# Designing a minibinder for a Bacillales STAS/SEC14 domain-containing protein

The target was a STAS/SEC14 domain-containing protein from Bacillales.

Target sequence: MDKTNNLSTVKEHDLVITHLTGNISVDDVNHWYDDFISVCQPLLDNGQKFKLLVNRLPYQAEHFTVQKTWREKFFNDSLLKQCNAIAFVIESGDVMSHLKETYTSEKVQFFNDYSEAHQWITNFTAS

Starting minibinder: SRLFRLLRRLIREAREELEEASKLPPEDFEMFLKVFLIFIREEIEQIVLEEIDPDDPERRARIKADVKDIIYDMPLDVRRRRQ

Co-folded model of the target and the binder:
């Protein structure tokens, strides 16, 4: 894997693809978010629903405050209300399997492979 | 200890955020839960990694297990108060 961090976001019609990969600092999260929200802002301004692919593979936080910063920025009320599907590409774990079994939302899915996530979100159709 | 202060603060913050999110329609709350609890778990694991000596893997495992129990119970407690 390239050791350069990837903090990029692109939009393809109603699909927003965002990357937060590498060894991530608080400054990286802030830079990532500024770009991410600038891509999402036209959709938010129009009240337009969209699909979201979040790539965090590979991902390592420099410090636990990185995780706190990420959580505070991502759980924006307007953003989540306008997402009709989210695919996360992250490392698998036991908690992830438990959450899938316990919480059945079809709008949020977890993957440990980017190509599978991309295929799923691309094919997702909101009712 | 610093470890326990950090974990208590995080658990309190998470519970407050879950209580606010529980006001959402049930389907939206479940979407929130799937995403939120992964992030909370990741933050806890990072705190444990940073605060517990890597030469004490048994303590790391015990703290992670205790925190896992707290994580699994938290959404159920919030749901019960909303019913």
């Amino acid at each position: 894997m390239d050791k350069t961090n990837n903090l990029s976001t692109v939009k393809e019609h109603d699909l927003v693809i965002t990357h937060l990969t590498g060894n991530i600092s608080v400054d990286d999260v802030n830079h990532w978010y500024d770009d991410f929200i600038s891509v999402c802002q036209p959709l938010l301004d129009n009240g337009q629903k969209f699909k979201l692919l979040v790539n965090r593979l590979p991902y390592q936080a420099e410090h636990f405050t990185v995780q706190k910063t990420w959580r505070e920025k991502f759980f924006n009320d307007s953003l989540l209300k306008q997402c009709n599907a989210i695919a996360f590409v992250i490392e698998s774990g036991d908690v992830m399997s438990h959450l899938k079994e316990t919480y059945t939302s079809e709008k949020v899915q977890f993957f440990n492979d980017y190509s599978e996530a991309h295929q799923w979100i691309t094919n997702f159709t909101a009712s | 200890s610093r470890l326990f202060r950090l974990l208590r603060r995080l658990i309190r913050e998470a519970r407050e955020e879950l209580e606010e999110a529980s006001k959402l329609p049930p389907e939206d709350f479940e979407m929130f839960l799937k995403v939120f609890l992964i992030f909370i778990r990741e933050e806890i694991e990072q705190i444990v990694l940073e605060e517990i000596d890597p030469d004490d893997p048994e303590r790391r495992a015990r703290i992670k297990a205790d925190v896992k129990d707290i994580i699994y119970d938290m959404p159920l407690d919030v749901r019960r108060r909303r019913q």

None of these binders was made or tested, so every structure and binding effect below is a computed prediction.

## L33W+Y72V

Predicted affinity stayed about the same, and the starting sequence remained the working design. Binder L33 had rested against target Y103, and binder Y72 against target H98. Neither replacement found a steady partner, which suggested that both original contacts were dispensable.

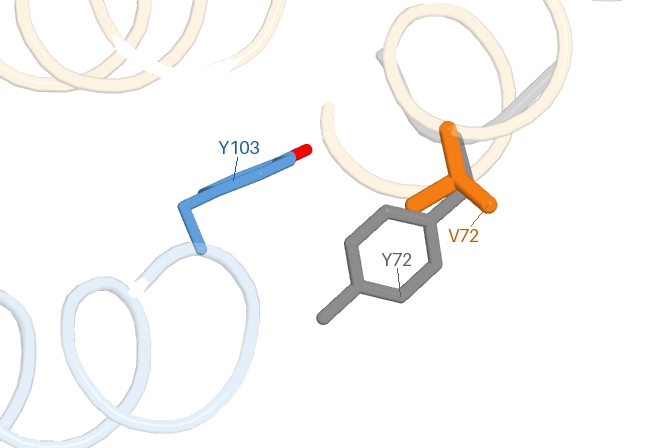
Y72V near target Y103, with the old binder laid onto the new pose; old side chains are gray, new ones orange and target residues blue. Throughout, dashed lines are the polar contacts of just the one model drawn; the discussion ignores those that don't recur across predictions.

## F32M+K34N

This pair lowered predicted affinity and was dropped. On the binder's second helix, M32 kept the phenylalanine's contact with target F75 and added D77 and L80. Binder K34 had lain against target Y103, V108 and F110 while hydrogen bonding to the backbone of S105 and V108. The shorter asparagine only grazed Y103 and S105, making lost reach a plausible cause.

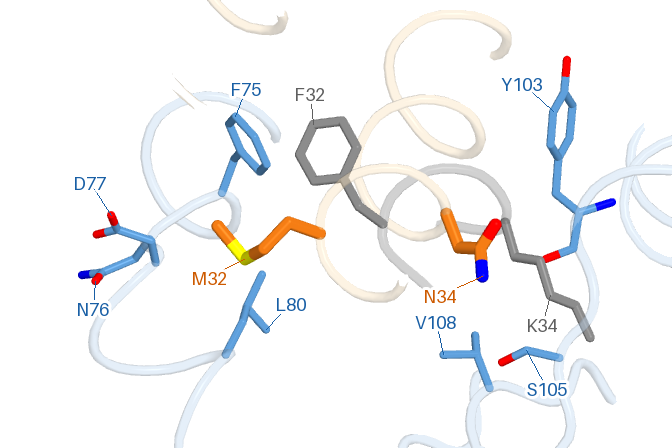
K34N and F32M beside target F75, D77, L80, Y103, S105 and V108.

## K34F+F39H

The design came out lower in predicted affinity and was set aside. Binder F34 packed broadly, from target L99 to F110, but could not make lysine's hydrogen bonds. Binder F39 had nestled among target W70, F74, F75 and F88. Histidine gained a hydrogen bond to R56 but lost F74 and F75, and its polar ring may have suited this aromatic pocket poorly.

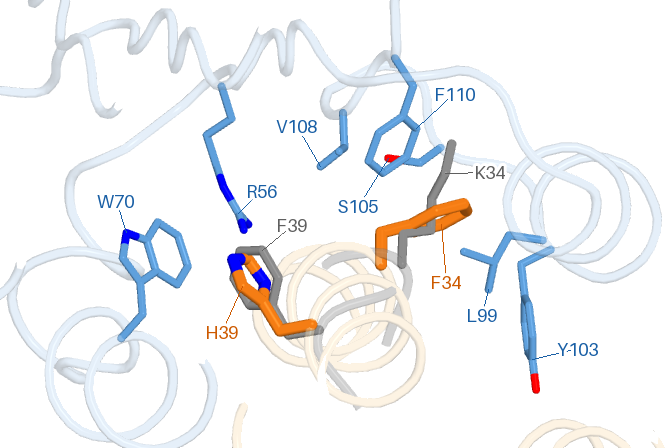
K34F and F39H with target R56, W70, L99, Y103, V108 and F110.

## E17L+F32D

Predicted affinity was far lower, with no reliable binding arrangement, so neither substitution was kept. E17, on the binder's first helix, had formed a salt bridge with target R71, which leucine cannot do. F32D put a charge where a ring had met target F75. Either could have been responsible.

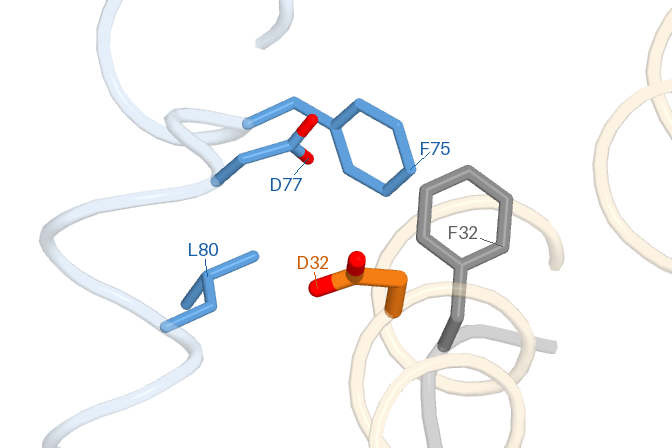
F32D near target F75, D77 and L80.

## L37S+E50R

Lower predicted affinity left the working design unchanged. Binder L37 had touched target L99, whereas the small serine made no lasting contact. Binder E50 had packed against target H63 and F64, hydrogen bonding to H63 and the F64 backbone. Arginine bonded to the backbone of A61 and E62 instead and let go of F64, apparently without making up for the combined losses.

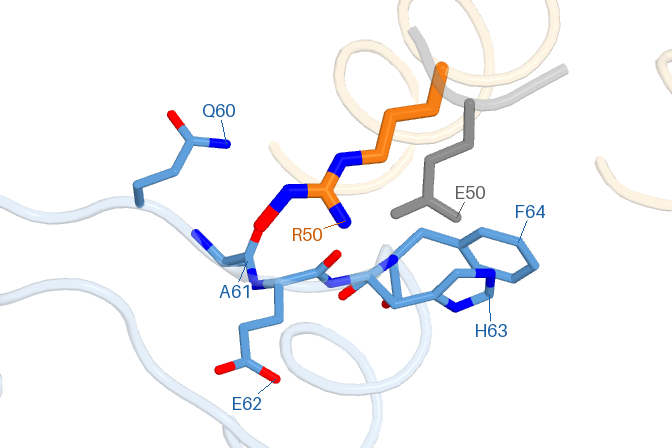
E50R alongside target A61, E62, H63 and F64.

## L10F+E30D

These substitutions gave lower predicted affinity and were discarded. Binder L10 had only brushed target R71, and phenylalanine found no stable contact. Binder E30 had hydrogen bonded to the backbone of target T104, a bond that aspartate, one carbon shorter, did not make. The salt bridge from binder E13 to target R71 also disappeared and may have contributed.

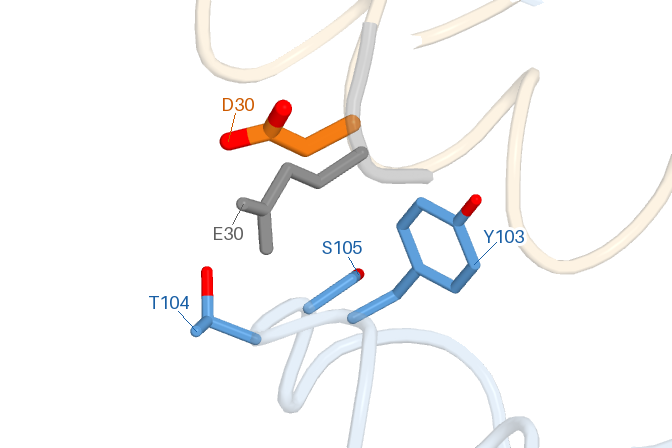
E30D next to target Y103, T104 and S105.

## K64I+R79E

Predicted affinity was essentially unchanged, and the working design stayed. Both positions lay on the binder's third helix. Neither residue at 64 engaged the target steadily, and R79 had only skimmed target Y103, which glutamate did not hold. Their peripheral placement probably explained the tolerance, even for a charge reversal.

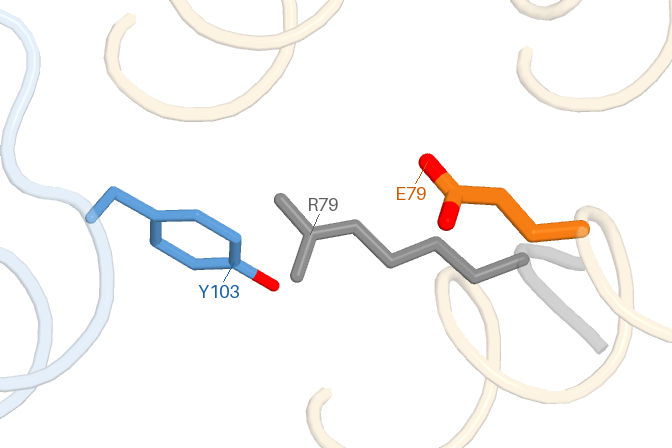
R79E near target Y103.

## L33K+F36E

Predicted affinity fell, and the pair was not retained. Binder position 33 swapped packing on target Y103 for a salt bridge with D77. At binder position 36, glutamate kept the contact with target F75 and paired with R71. However, the binder shifted, losing the L6 contact with target F64 and the E13 bridge to target R71. The new charge pairs seemed to come at the expense of the existing fit.

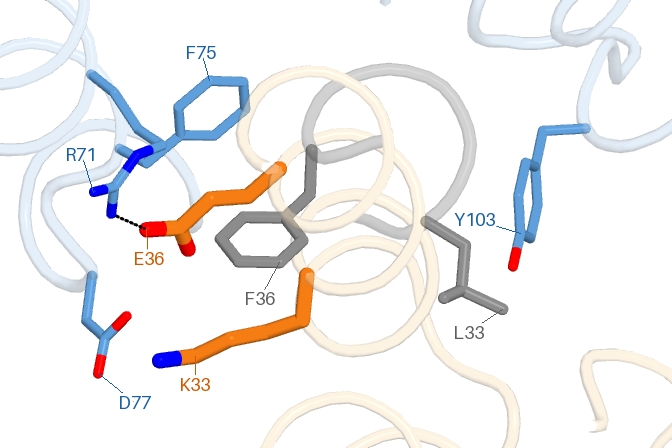
F36E and L33K with target R71, F75, D77 and Y103.

## R2W+P75F

This design had lower predicted affinity and went no further. Binder R2 and P75 had made only glancing contact with target F64 and Y103, respectively, and neither new aromatic settled on the target. Binder L33 also lost target Y103, and binder K34 its bond to the target's S105 backbone, so the added bulk may have acted indirectly.

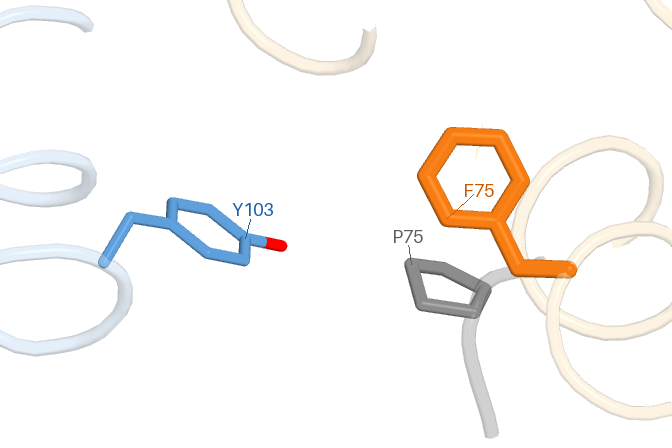
P75F near target Y103.

## V35A+R79L

Predicted affinity rose, making this the working design. Binder V35 had pressed against target F74, F75, F88 and V108, while alanine touched just F75 and F88. Binder F39 lost target F74 but gained R56 and I90, and binder L24 reached target D77. The smaller residue may have let the helix seat differently. L79 gave up arginine's faint contact with target Y103, and its share of the gain could not be separated.

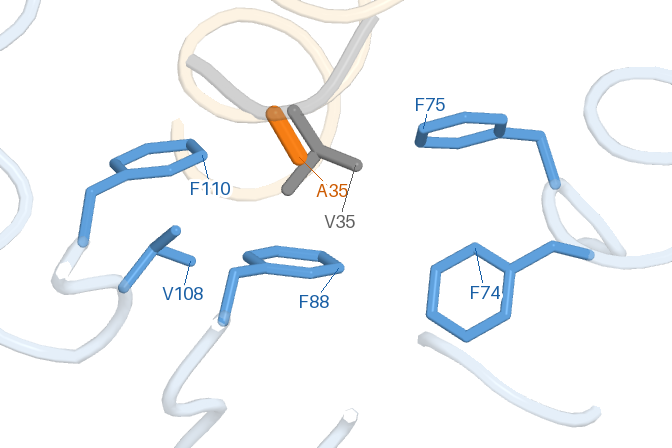
V35A among target F74, F75, F88, V108 and F110.

## E13Y+E20Y

The two tyrosines brought lower predicted affinity and were not carried forward. Binder E13 had formed salt bridges with target K68 and R71, which tyrosine replaced with neutral hydrogen bonds. Both glutamates had also sat near like charges, E13 by target E72 and E20 by target D77. Y20 made no steady contact, and any relief from repulsion was probably outweighed by the lost salt bridges.

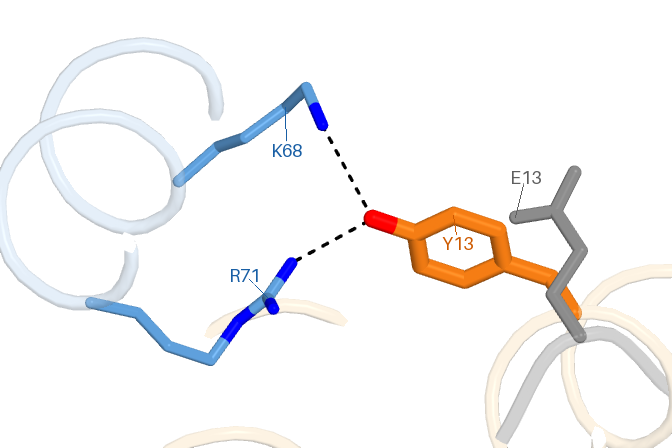
E13Y with target K68 and R71, the old binder laid onto the new pose.

## P75A

This single substitution gave higher predicted affinity and joined the working design. Binder P75 had by now been packing against target Y103, yet alanine had no steady target contact, so the contacts did not explain the gain. Alanine may have suited the third helix better than proline, while avoiding the bulk of the phenylalanine tried earlier.

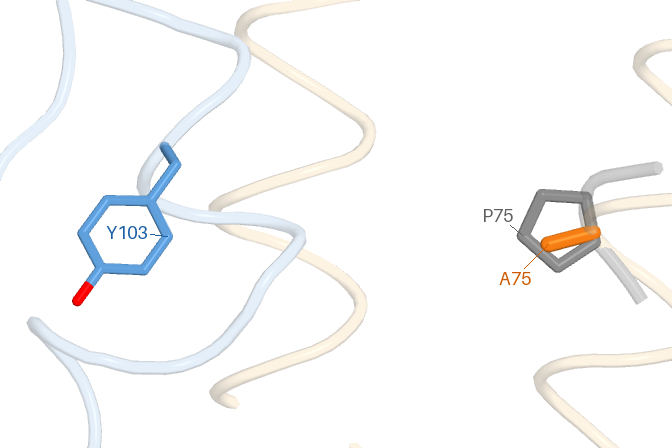
P75A near target Y103.

## E13K+F39Y

Predicted affinity dropped sharply, no trustworthy complex emerged, and the pair was abandoned. Binder E13K put a positive charge where glutamate had paired with target K68 and R71. Binder F39Y added a hydroxyl to a ring enclosed by target R56, W70, F75, F88, I90 and F110. Repulsion and a crowded pocket were both plausible explanations.

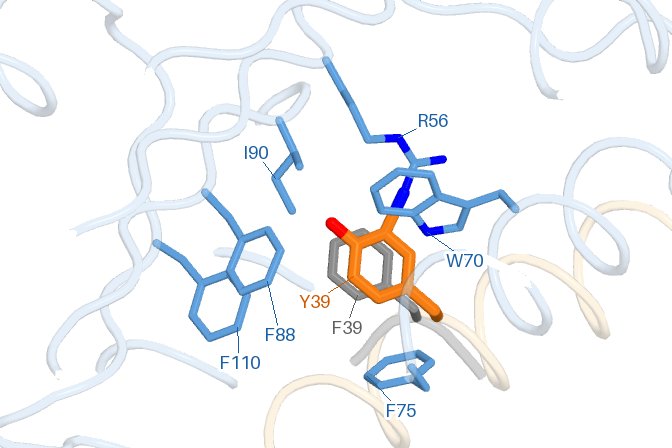
F39Y among target R56, W70, F75, F88, I90 and F110.

## K34Y+E43Q

Much lower predicted affinity kept this pair out of the working design. Binder Y34 packed more widely than lysine, reaching target L99, V108 and F110, and traded the backbone hydrogen bond at S105 for one at Y103. Binder Q43 still lay against target Q67 and K68, but the salt bridge to R71 became a neutral hydrogen bond. Binder E13 lost its bridge to that arginine too, so weakened charge pairing may have mattered more than the extra packing.

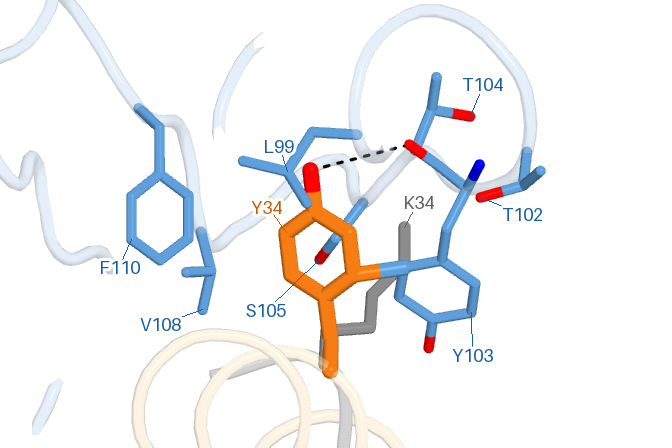
K34Y beside target L99, Y103, S105, V108 and F110.

## E13V+A35N

The result was far lower predicted affinity and no dependable placement of the binder, so the working design stood. Valine at binder position 13 could not pair with target K68 or R71. Asparagine at 35 put a larger, polar group where alanine had fitted against target F75 and F88. Both looked costly, though neither was tried alone.

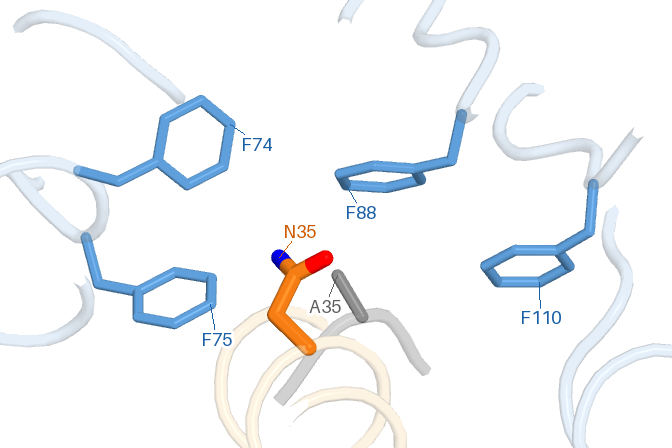
A35N near target F74, F75, F88 and F110.

## E16R+L79R

Predicted affinity was higher, and both substitutions entered the working design. Binder position 16 made no steady target contact before or after. At 79, the restored arginine packed against target Y103 and hydrogen bonded to the T102 backbone, where leucine had held nothing. Binder R41 also gained a salt bridge with target D94. These contacts offered a likely explanation, although an indirect effect of R16 remained possible.

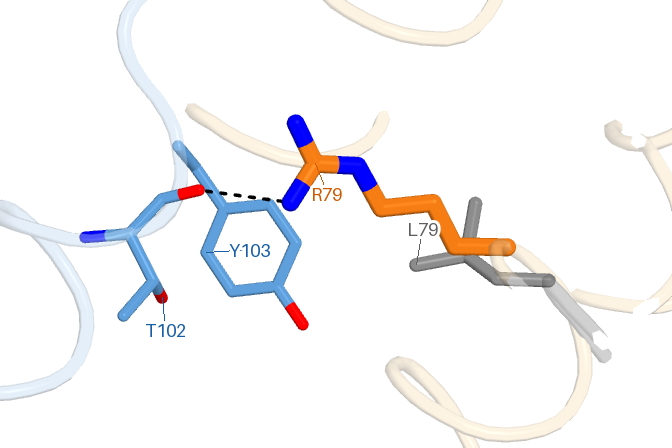
L79R with target T102 and Y103.

## I38L+D73R

With lower predicted affinity, this design was not adopted. Binder I38 had packed against target V95 and F110. Leucine kept F110 but exchanged V95 for F88 and L99, and binder L24 and D28 lost their contacts with target D77 and K81. Binder position 73 had no steady target partner either way. The different branching at 38 may have disturbed the fit, but D73R could not be excluded.

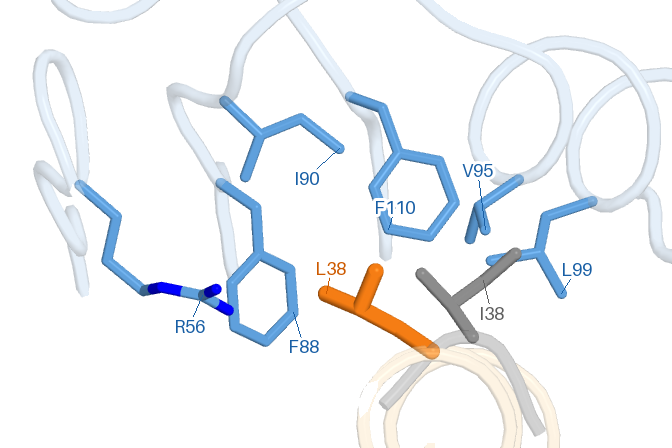
I38L among target F88, V95, L99 and F110.

## The resulting binder

The best design overall was the one produced by E16R+L79R. With position 79 back to arginine, it differed from the start by E16R+V35A+P75A, and its predicted affinity was far higher, with a confidently modelled interface.

Final sequence: SRLFRLLRRLIREARRELEEASKLPPEDFEMFLKAFLIFIREEIEQIVLEEIDPDDPERRARIKADVKDIIYDMALDVRRRRQ

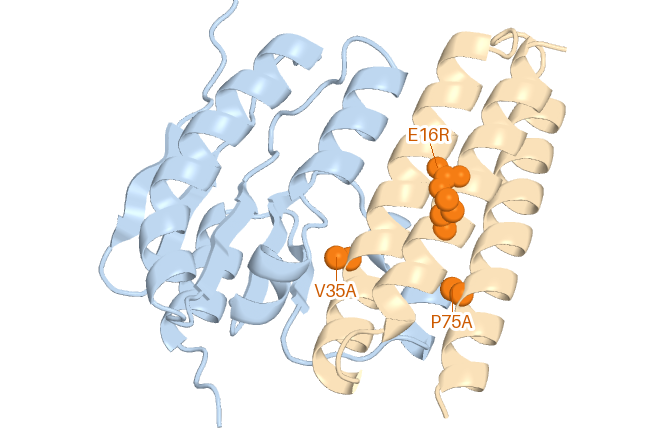
The final complex, with the target pale blue, the binder pale orange and side chains that differ from the start as orange spheres.

## What this target wants

The predictions favored a binder whose second helix laid hydrophobic side chains against the target's aromatic patch. Binder F39 sat among target W70, F75, F88, I90 and F110, supported by M31, F32, F36 and I38. Position 35 did best with a small, nonpolar alanine. Every design with a polar or charged replacement at 32, 35, 36 or 39 had lower predicted affinity.

Beside that patch, the models favored acidic binder residues: E13, E17 and E43 around target R71, with E13 also pairing with K68 and E42 with R56. At one end of the interface, binder L6, I47 and E50 covered target F64, and E50 hydrogen bonded to H63. At the other, binder K34 combined packing with hydrogen bonds to the target's S105 and V108 backbone, and designs with asparagine or an aromatic there fared worse. On the third helix, the predictions preferred alanine at 75, and the best design had R79 reaching target T102 and Y103.

Most substitutions came in pairs, so these preferences remain inferences. The predictions argued against removing the acids around target R71, putting polar groups in the aromatic pocket, and adding bulky rings that found no partner.